# Changing a minibinder against a Bosea HEPN domain protein

The target is a SAV-6107-like HEPN domain-containing protein from an unclassified Bosea.

Target sequence: MNHHVAVNGPGLADAEWQRLTGAANDAFAAGDRLREALLLYRAAFAEAERLFHAAEIAPSDVPAPTIFVVSCQNLAEATRRSEGDEAARAWLRRAFDRLVATAESPRMPLNLRIDCMRDLKIAFLSLAEHNRDEAAFAPEKQGLIERGRSAVLSVTQLVEHFARAGCEKAGTGFSH

Starting binder: MSKEFDLEISPEDLKNPALREYFELKKEAREIVVELFGDEEKIEKILEKYREEFFGFFLIKRRKK

Folding the sequences together gives this model.
């Protein structure tokens, strides 16, 4: 079975994000172009925000929450080298906060809420890694844990509600 | 662990495709809660794998397991 890409390159909805991130990664790897890498990662983040907002409005062909988290992670790493650890951690918190807020929001599309729930793992792990040796992180970690659990519960309860409402509307399935 | 994440499913519920999808999502949700929010030793092991994958610079095509 052959798999064919029907549309090559820039036709993908996240192609600009991929291009900017790739260019930023190249500049970052060079070692002497950190300012250029930061500018490109910020441009990629602006595109990630655009894609995320579009996913709030209509079904999306791209993994907008993952794209947003990766852009925050890239900025955290680049920012850590130029502005220190606290500035880097702020980017990682932004990712986690956005996923939780979206997953819990009744106004957001269910598929986006589910995708945000799925990405809580990597967003939390990034924060935990950057804060391994910070005594002040222990209270923050517990708060993040409680918020993560609440967000997961919010999503699963809504999905259960719709699944059972569909069963009730069908009016069948209790006789077997 | 909370009863909200119990994985019990009735035989009648298994016949309904929407409820089967819900229970599959619930399994995924429970793994997230148990792995991330309930066991410090698992978190450290997962962090070692995260560092090896180097998500910050290579994750354009990340796949969930």
């Amino acid at each position: 079975m052959n798999h064919h890409v029907a549309v090559n390159g820039p036709g993908l909805a996240d192609a600009e994000w991929q291009r900017l991130t790739g260019a930023a990664n190249d500049a970052f790897a060079a070692g002497d172009r950190l300012r250029e890498a930061l500018l490109l990662y910020r441009a990629a983040f602006a595109e990630a925000e655009r894609l995320f907002h579009a996913a709030e409005i209509a079904p999306s062909d791209v993994p907008a929450p993952t794209i947003f988290v990766v852009s925050c992670q890239n900025l955290a790493e680049a920012t850590r080298r130029s502005e220190g650890d606290e500035a880097a951690r702020a980017w990682l918190r932004r990712a986690f906060d956005r996923l939780v807020a979206t997953a819990e929001s009744p106004r957001m599309p269910l598929n986006l809420r589910i995708d945000c729930m799925r990405d809580l793992k990597i967003a939390f792990l990034s924060l935990a890694e950057h804060n391994r040796d910070e005594a002040a992180f222990a209270p923050e970690k517990q708060g993040l844990i409680e918020r993560g659990r609440s967000a997961v519960l919010s999503v699963t309860q809504l999905v259960e509600h719709f699944a059972r409402a569909g069963c009730e509307k069908a009016g069948t399935g209790f006789s077997h | 662990m909370s009863k909200e994440f119990d994985l019990e499913i009735s035989p009648e519920d298994l016949k309904n495709p929407a409820l089967r999808e819900y229970f599959e999502l619930k399994k995924e949700a429970r793994e997230i809660v148990v792995e991330l929010f309930g066991d410090e030793e698992k978190i450290e092991k997962i962090l070692e794998k995260y560092r090896e994958e180097f998500f910050g610079f290579f994750l354009i095509k990340r796949r969930k397991k």

Every structure and effect described here comes from prediction rather than measurement.

## D13E and G38S

Variant D13E/G38S behaves as an improved binder in the prediction. Binder residue 13, in helix 1, keeps its salt bridge to target R164, perhaps reaching it more easily as the longer glutamate. Binder position 38 has no lasting contact either way, while F54 gains one with target Q73. This becomes the template, the design on which further changes are made.

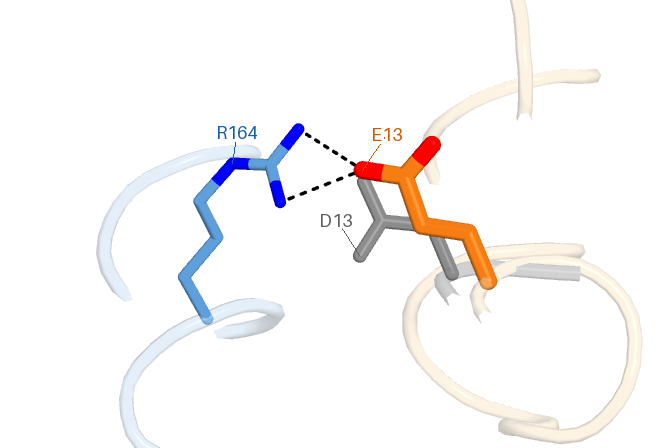
D13E beside target R164, with the old side chain gray, the new one orange and the target residue blue. These views use one predicted model apiece and draw its polar contacts as dashes; the text goes by what most predictions agree on, which may be fewer bonds.

## I32M and L36E

The modelled interface after I32M and L36E is plausibly less stable. In binder helix 2, residue 32 leaves target M117 for R118 and K121 as the binder shifts. L36 lay against target F124, whereas E36 only grazes target K121 and I145. A carboxylate may suit that greasy neighborhood poorly, though either change could be responsible. The template stays.

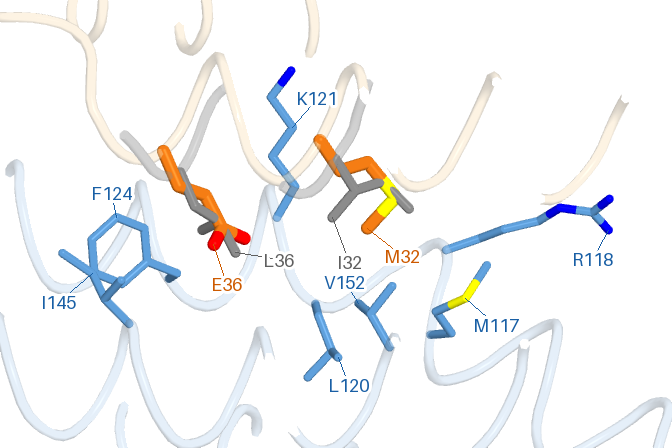
I32M and L36E among target M117, R118, K121, F124 and I145.

## L47I, F58P and L59Q

I'd call L47I/F58P/L59Q about neutral for predicted binding. Binder residue 47, in helix 3, keeps target E129 but loses L125. In the binder's tail, position 58 stays free and 59 gives up a faint touch on target N74. The binder shifts and its F54 leaves target Q73, apparently at little net cost. The changes are not kept.

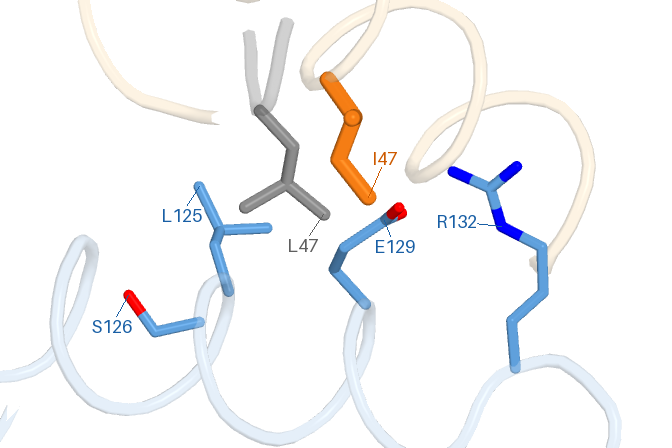
L47I near target L125, S126, E129 and R132.

## L47N, R51K and L59H

Predicted engagement of the target wanes with L47N/R51K/L59H. In the template, binder L47 rests on target L125 and E129, binder R51 pairs with that glutamate, and binder L59 brushes target N74. The variant cannot be placed reliably, so blaming the polar asparagine for lost packing is only an inference. The template stands.

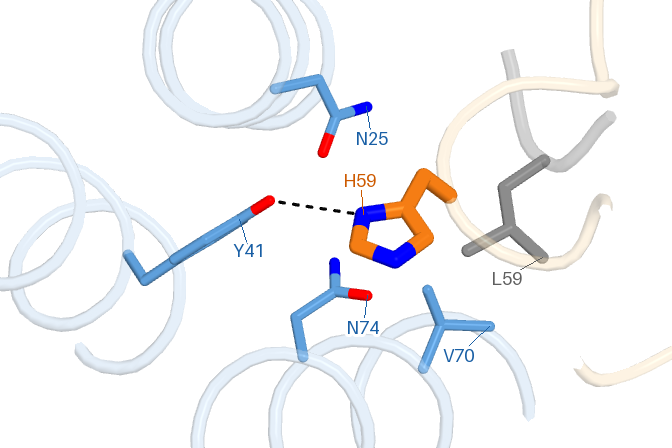
L59H with target N25, Y41, V70 and N74.

## I9F and L36G

On this prediction, I9F and L36G would make binding stronger. Binder loop residue 9, previously free, now grazes target R164, while binder G36 retains only light contact around target F124. The binder resettles, losing its A29 and F54 contacts but bringing its F58 onto target Q18 and T21 and its I60 onto target F28. Removing the leucine may allow that movement. Both changes enter the template.

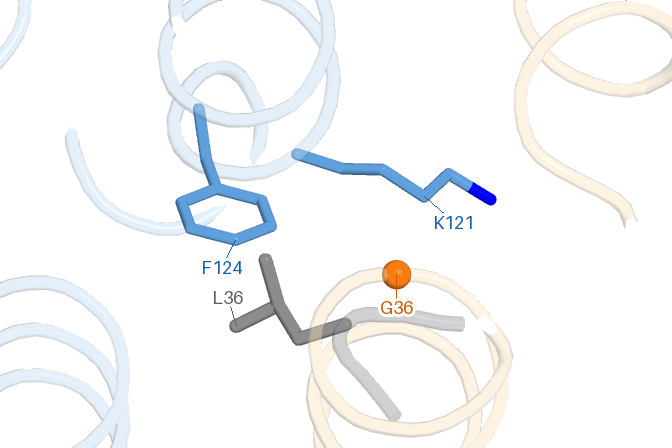
L36G beside target K121 and F124.

## L25Q, L47F and G56F

Variant L25Q/L47F/G56F is predicted to be a severely compromised binder, with no dependable placement. Binder L25 sat on target M117 and V159, a nonpolar patch that probably suits glutamine badly. Phenylalanine might also crowd target L125 and E129, where binder L47 lay, or restrict the binder's loop at the previously uninvolved G56. All are discarded.

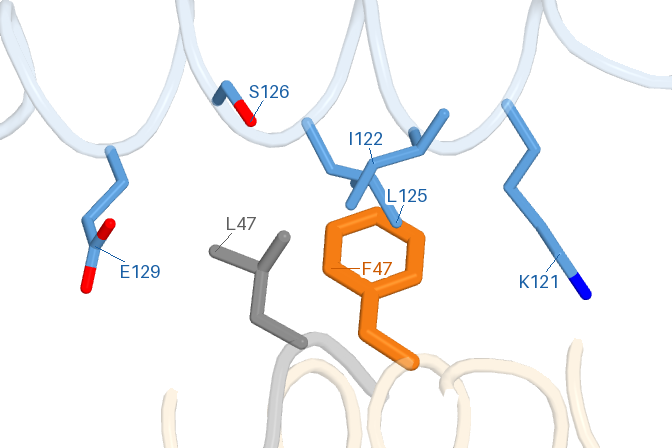
L47F overlaid on the template's pose, near target I122, L125, S126 and E129.

## A29G and I46G

After A29G and I46G, the modelled interface is plausibly far less stable. Binder A29 lightly met target M117, V152 and T156, and binder I46 leaned on target K121 and L125. No trustworthy arrangement emerges for the variant. Glycine removes packing surface and loosens helices, which may matter here, but the pair does not reveal which site is sensitive. The template is unchanged.

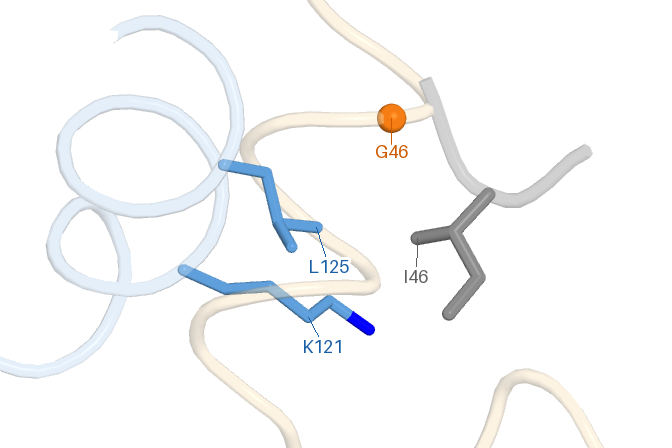
I46G overlaid on the template's pose, beside target K121 and L125.

## Y22L, L25I and F54D

I'd call Y22L/L25I/F54D a loser for predicted binding. Binder L22 still covers target V159 and E160 but lacks the hydroxyl that hydrogen-bonded to the latter. Binder residue 25 trades target M117 for I114, and binder residue 54 loses target T66. These losses seem to outweigh gains in the shifted complex, including a salt bridge from binder K26 to target E160. Nothing is kept.

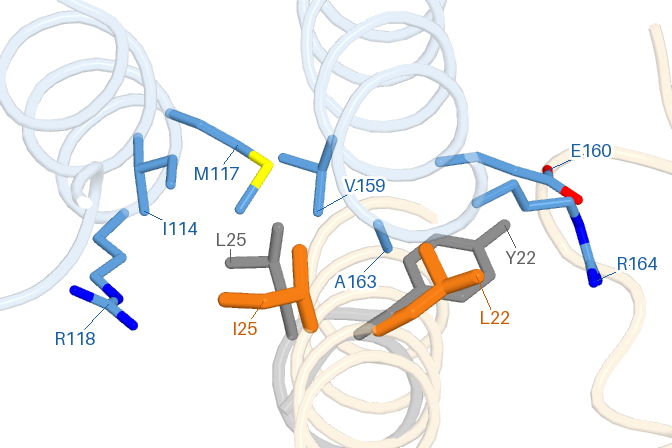
Y22L and L25I among target I114, M117, V159, E160 and A163.

## I46G, L47I, F58P and I60F

Computed engagement of the target intensifies with I46G/L47I/F58P/I60F. Binder I47 adds target A128, but the other sites shed contacts: G46 only skims target L125, P58 leaves the patch around target W17 and T21, and F60 retains just target F28.

Those local contacts hardly explain the gain. It may come from a shift that brings binder Y22, A29 and F37 onto target A163, M117 and F96, respectively. All four changes join the template. Since G46 is tolerated here, A29G looks the likelier problem in the previous glycine pair.

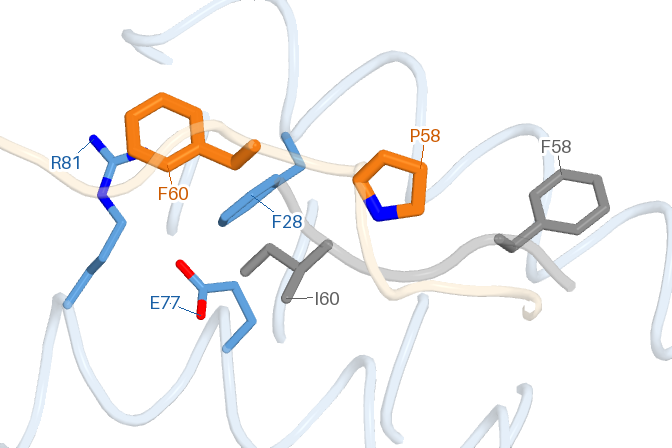
I60F and F58P near target F28, E77 and R81, with the old binder overlaid on the new pose.

## A18M and E28V

On this prediction, A18M and E28V would make binding much weaker. Both lie in binder helix 2, where A18 fitted against target A163 and E28 formed a salt bridge with target R118. The variant's placement is uncertain, but methionine may be too bulky, and valine cannot supply the charge. Neither is kept.

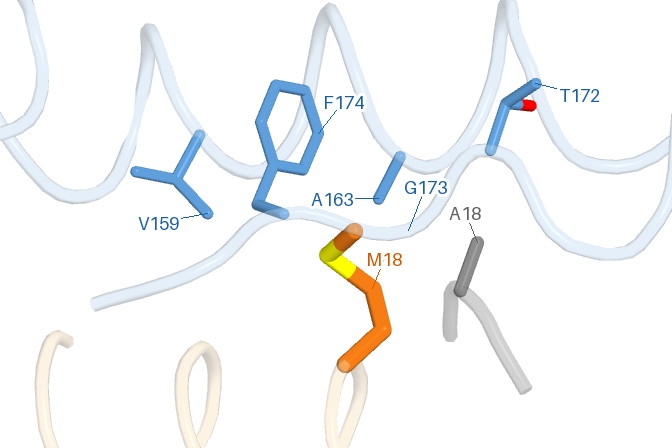
A18M overlaid on the template's pose, near target V159, A163 and F174.

## E13D and E35D

Variant E13D/E35D behaves as a compromised binder in the prediction. Binder E13 and E35 formed salt bridges with target R164 and K121, respectively, and the aspartates scarcely reach those partners. Binder Y22 also loses target A163. With charge unchanged, side-chain length is the likely issue. The template keeps its glutamates.

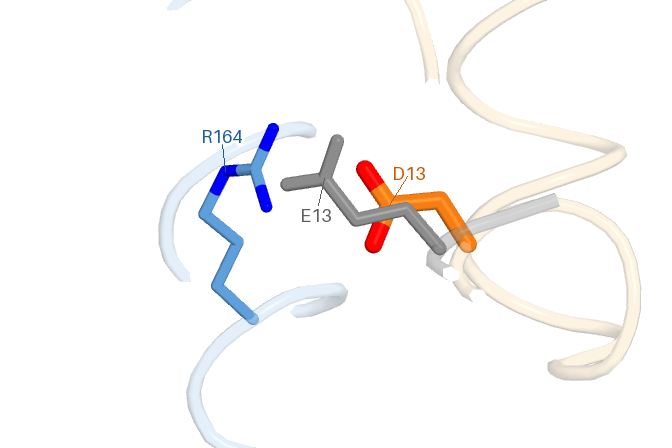
E13D beside target R164.

## I43V and F55H

The computed interface after I43V and F55H is plausibly less stable. In binder helix 3, the smaller V43 holds target F124 but loses I145, and nearby binder I47 slips off target L125. Binder position 55 has no consistent contact either way. Thinner hydrophobic packing is a reasonable explanation, despite new contacts at binder Y50 and F60. The template stays.

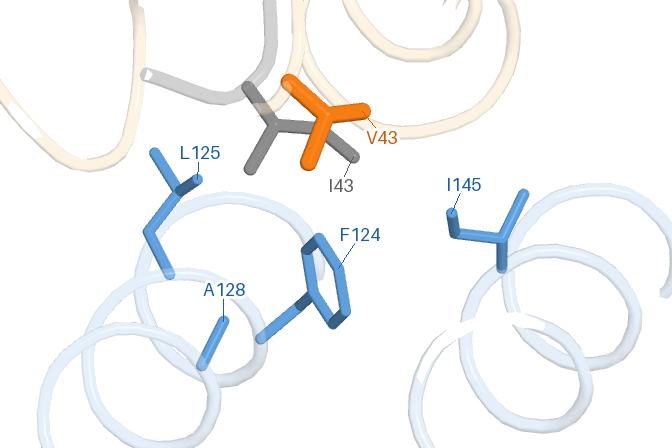
I43V among target F124, L125, A128 and I145.

## L19M, S38D and F57Q

I'd call L19M/S38D/F57Q a winner for predicted binding. Binder M19 keeps target A163 and R164 and extends to C167. At the other end of helix 2, S38 merely brushed target I145, whereas D38 forms a salt bridge with target R149, although binder F37 loses its backbone hydrogen bond there. Binder residue 57 gives up a slight touch on target Q73, and binder E44 now pairs with target K141. Added reach and charge pairing may both help, and all three changes enter the template.

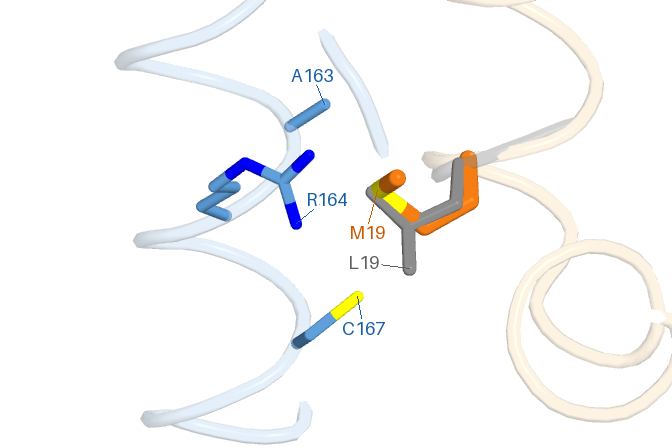
L19M with target A163, R164 and C167.

## K49E, R51K and Q57N

Predicted engagement persists essentially unchanged with K49E/R51K/Q57N. Binder positions 49 and 57 have no stable partner before or after. Binder K51 still lies against target E129 but loses the salt bridge, and contacts from binder E44 and F55 also lapse. These interactions appear dispensable here. The template is retained.

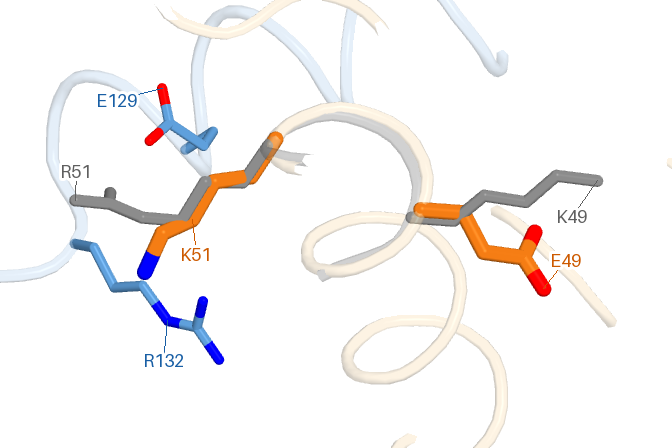
R51K and K49E with target E129 and R132.

## Y22K, E28P and F60Y

On this prediction, Y22K/E28P/F60Y would make binding far weaker, and no credible complex emerges. The binder gives up Y22's ring against target V159, E160 and A163, along with E28's charge opposite target R118. Proline probably disrupts helix 2 as well. The effect of adding a hydroxyl to binder F60, which sat on target T21 and G22, cannot be separated out. All are dropped.

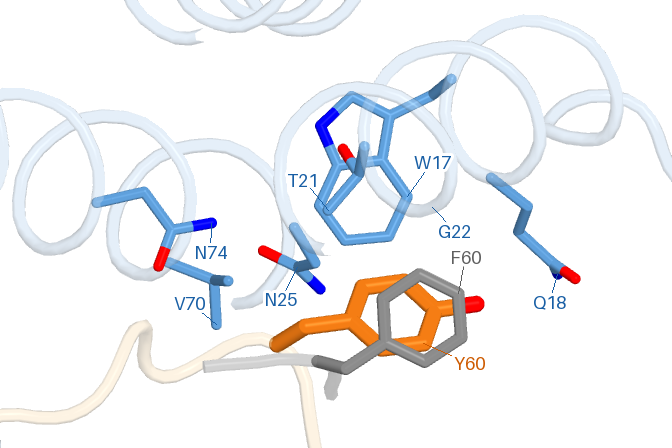
F60Y near target W17, T21, G22 and N25.

## K3E, R51K and K65R

Variant K3E/R51K/K65R is predicted to behave much like the template. Near the binder's ends, position 3 remains uninvolved and R65 picks up only a glancing contact with target R118. Binder K51 again touches target E129 without a salt bridge, reinforcing the idea that this bridge adds little, perhaps because the positive target R132 is close by. The template stays.

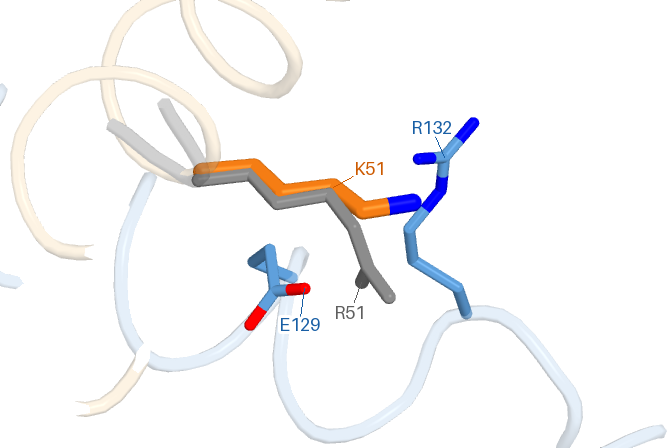
R51K beside target E129 and R132.

## The resulting design

The best design is the template established by L19M/S38D/F57Q: MSKEFDLEFSPEELKNPAMREYFELKKEAREIVVEGFDDEEKIEKGIEKYREEFFGQPLFKRRKK

Relative to the start, it carries I9F, D13E, L19M, L36G, G38D, I46G, L47I, F57Q, F58P and I60F. Its predicted binding is far better, and its interface is modelled with confidence.

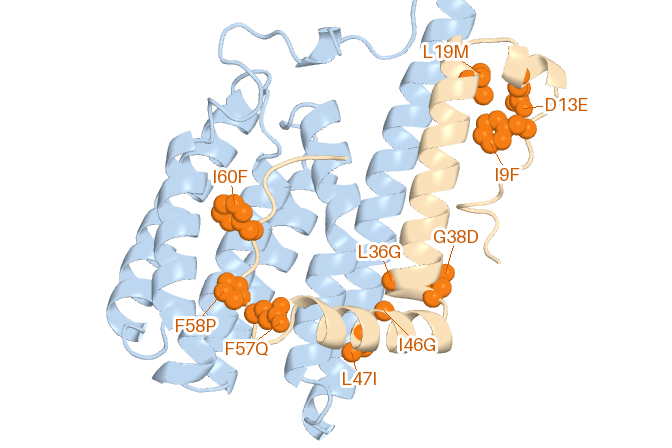
The final complex, with the target pale blue, the binder pale orange and side chains that differ from the start as orange spheres.

## What this target wants from a binder

The predictions favor a largely hydrophobic face on binder helix 2. That means a small A18 against target A163, a long M19 reaching target C167, a tyrosine at 22 hydrogen-bonding to target E160, and nonpolar L25, A29 and I32 over target I114, M117 and V159. Binder F37 sets an aromatic ring among target F96, L120, F124 and I145. In helix 3, isoleucine suits positions 43 and 47.

Around this face, the predictions favor acids that reach the target's basic residues: binder E13, E28, E35 and D38 opposite target R164, R118, K121 and R149, respectively. Glutamate appears preferable to aspartate at 13 and 35.

Because the changes came in groups, single-position lessons remain inferences. The binder's ends, position 51 and parts of its tail seem tolerant, and glycine can be accommodated at 36 and 46. The predictions argue against added bulk at 18, replacing Y22, polar side chains at 25 or 47, glutamate at 36, trimming I43, and helix-weakening residues at 28 or 29.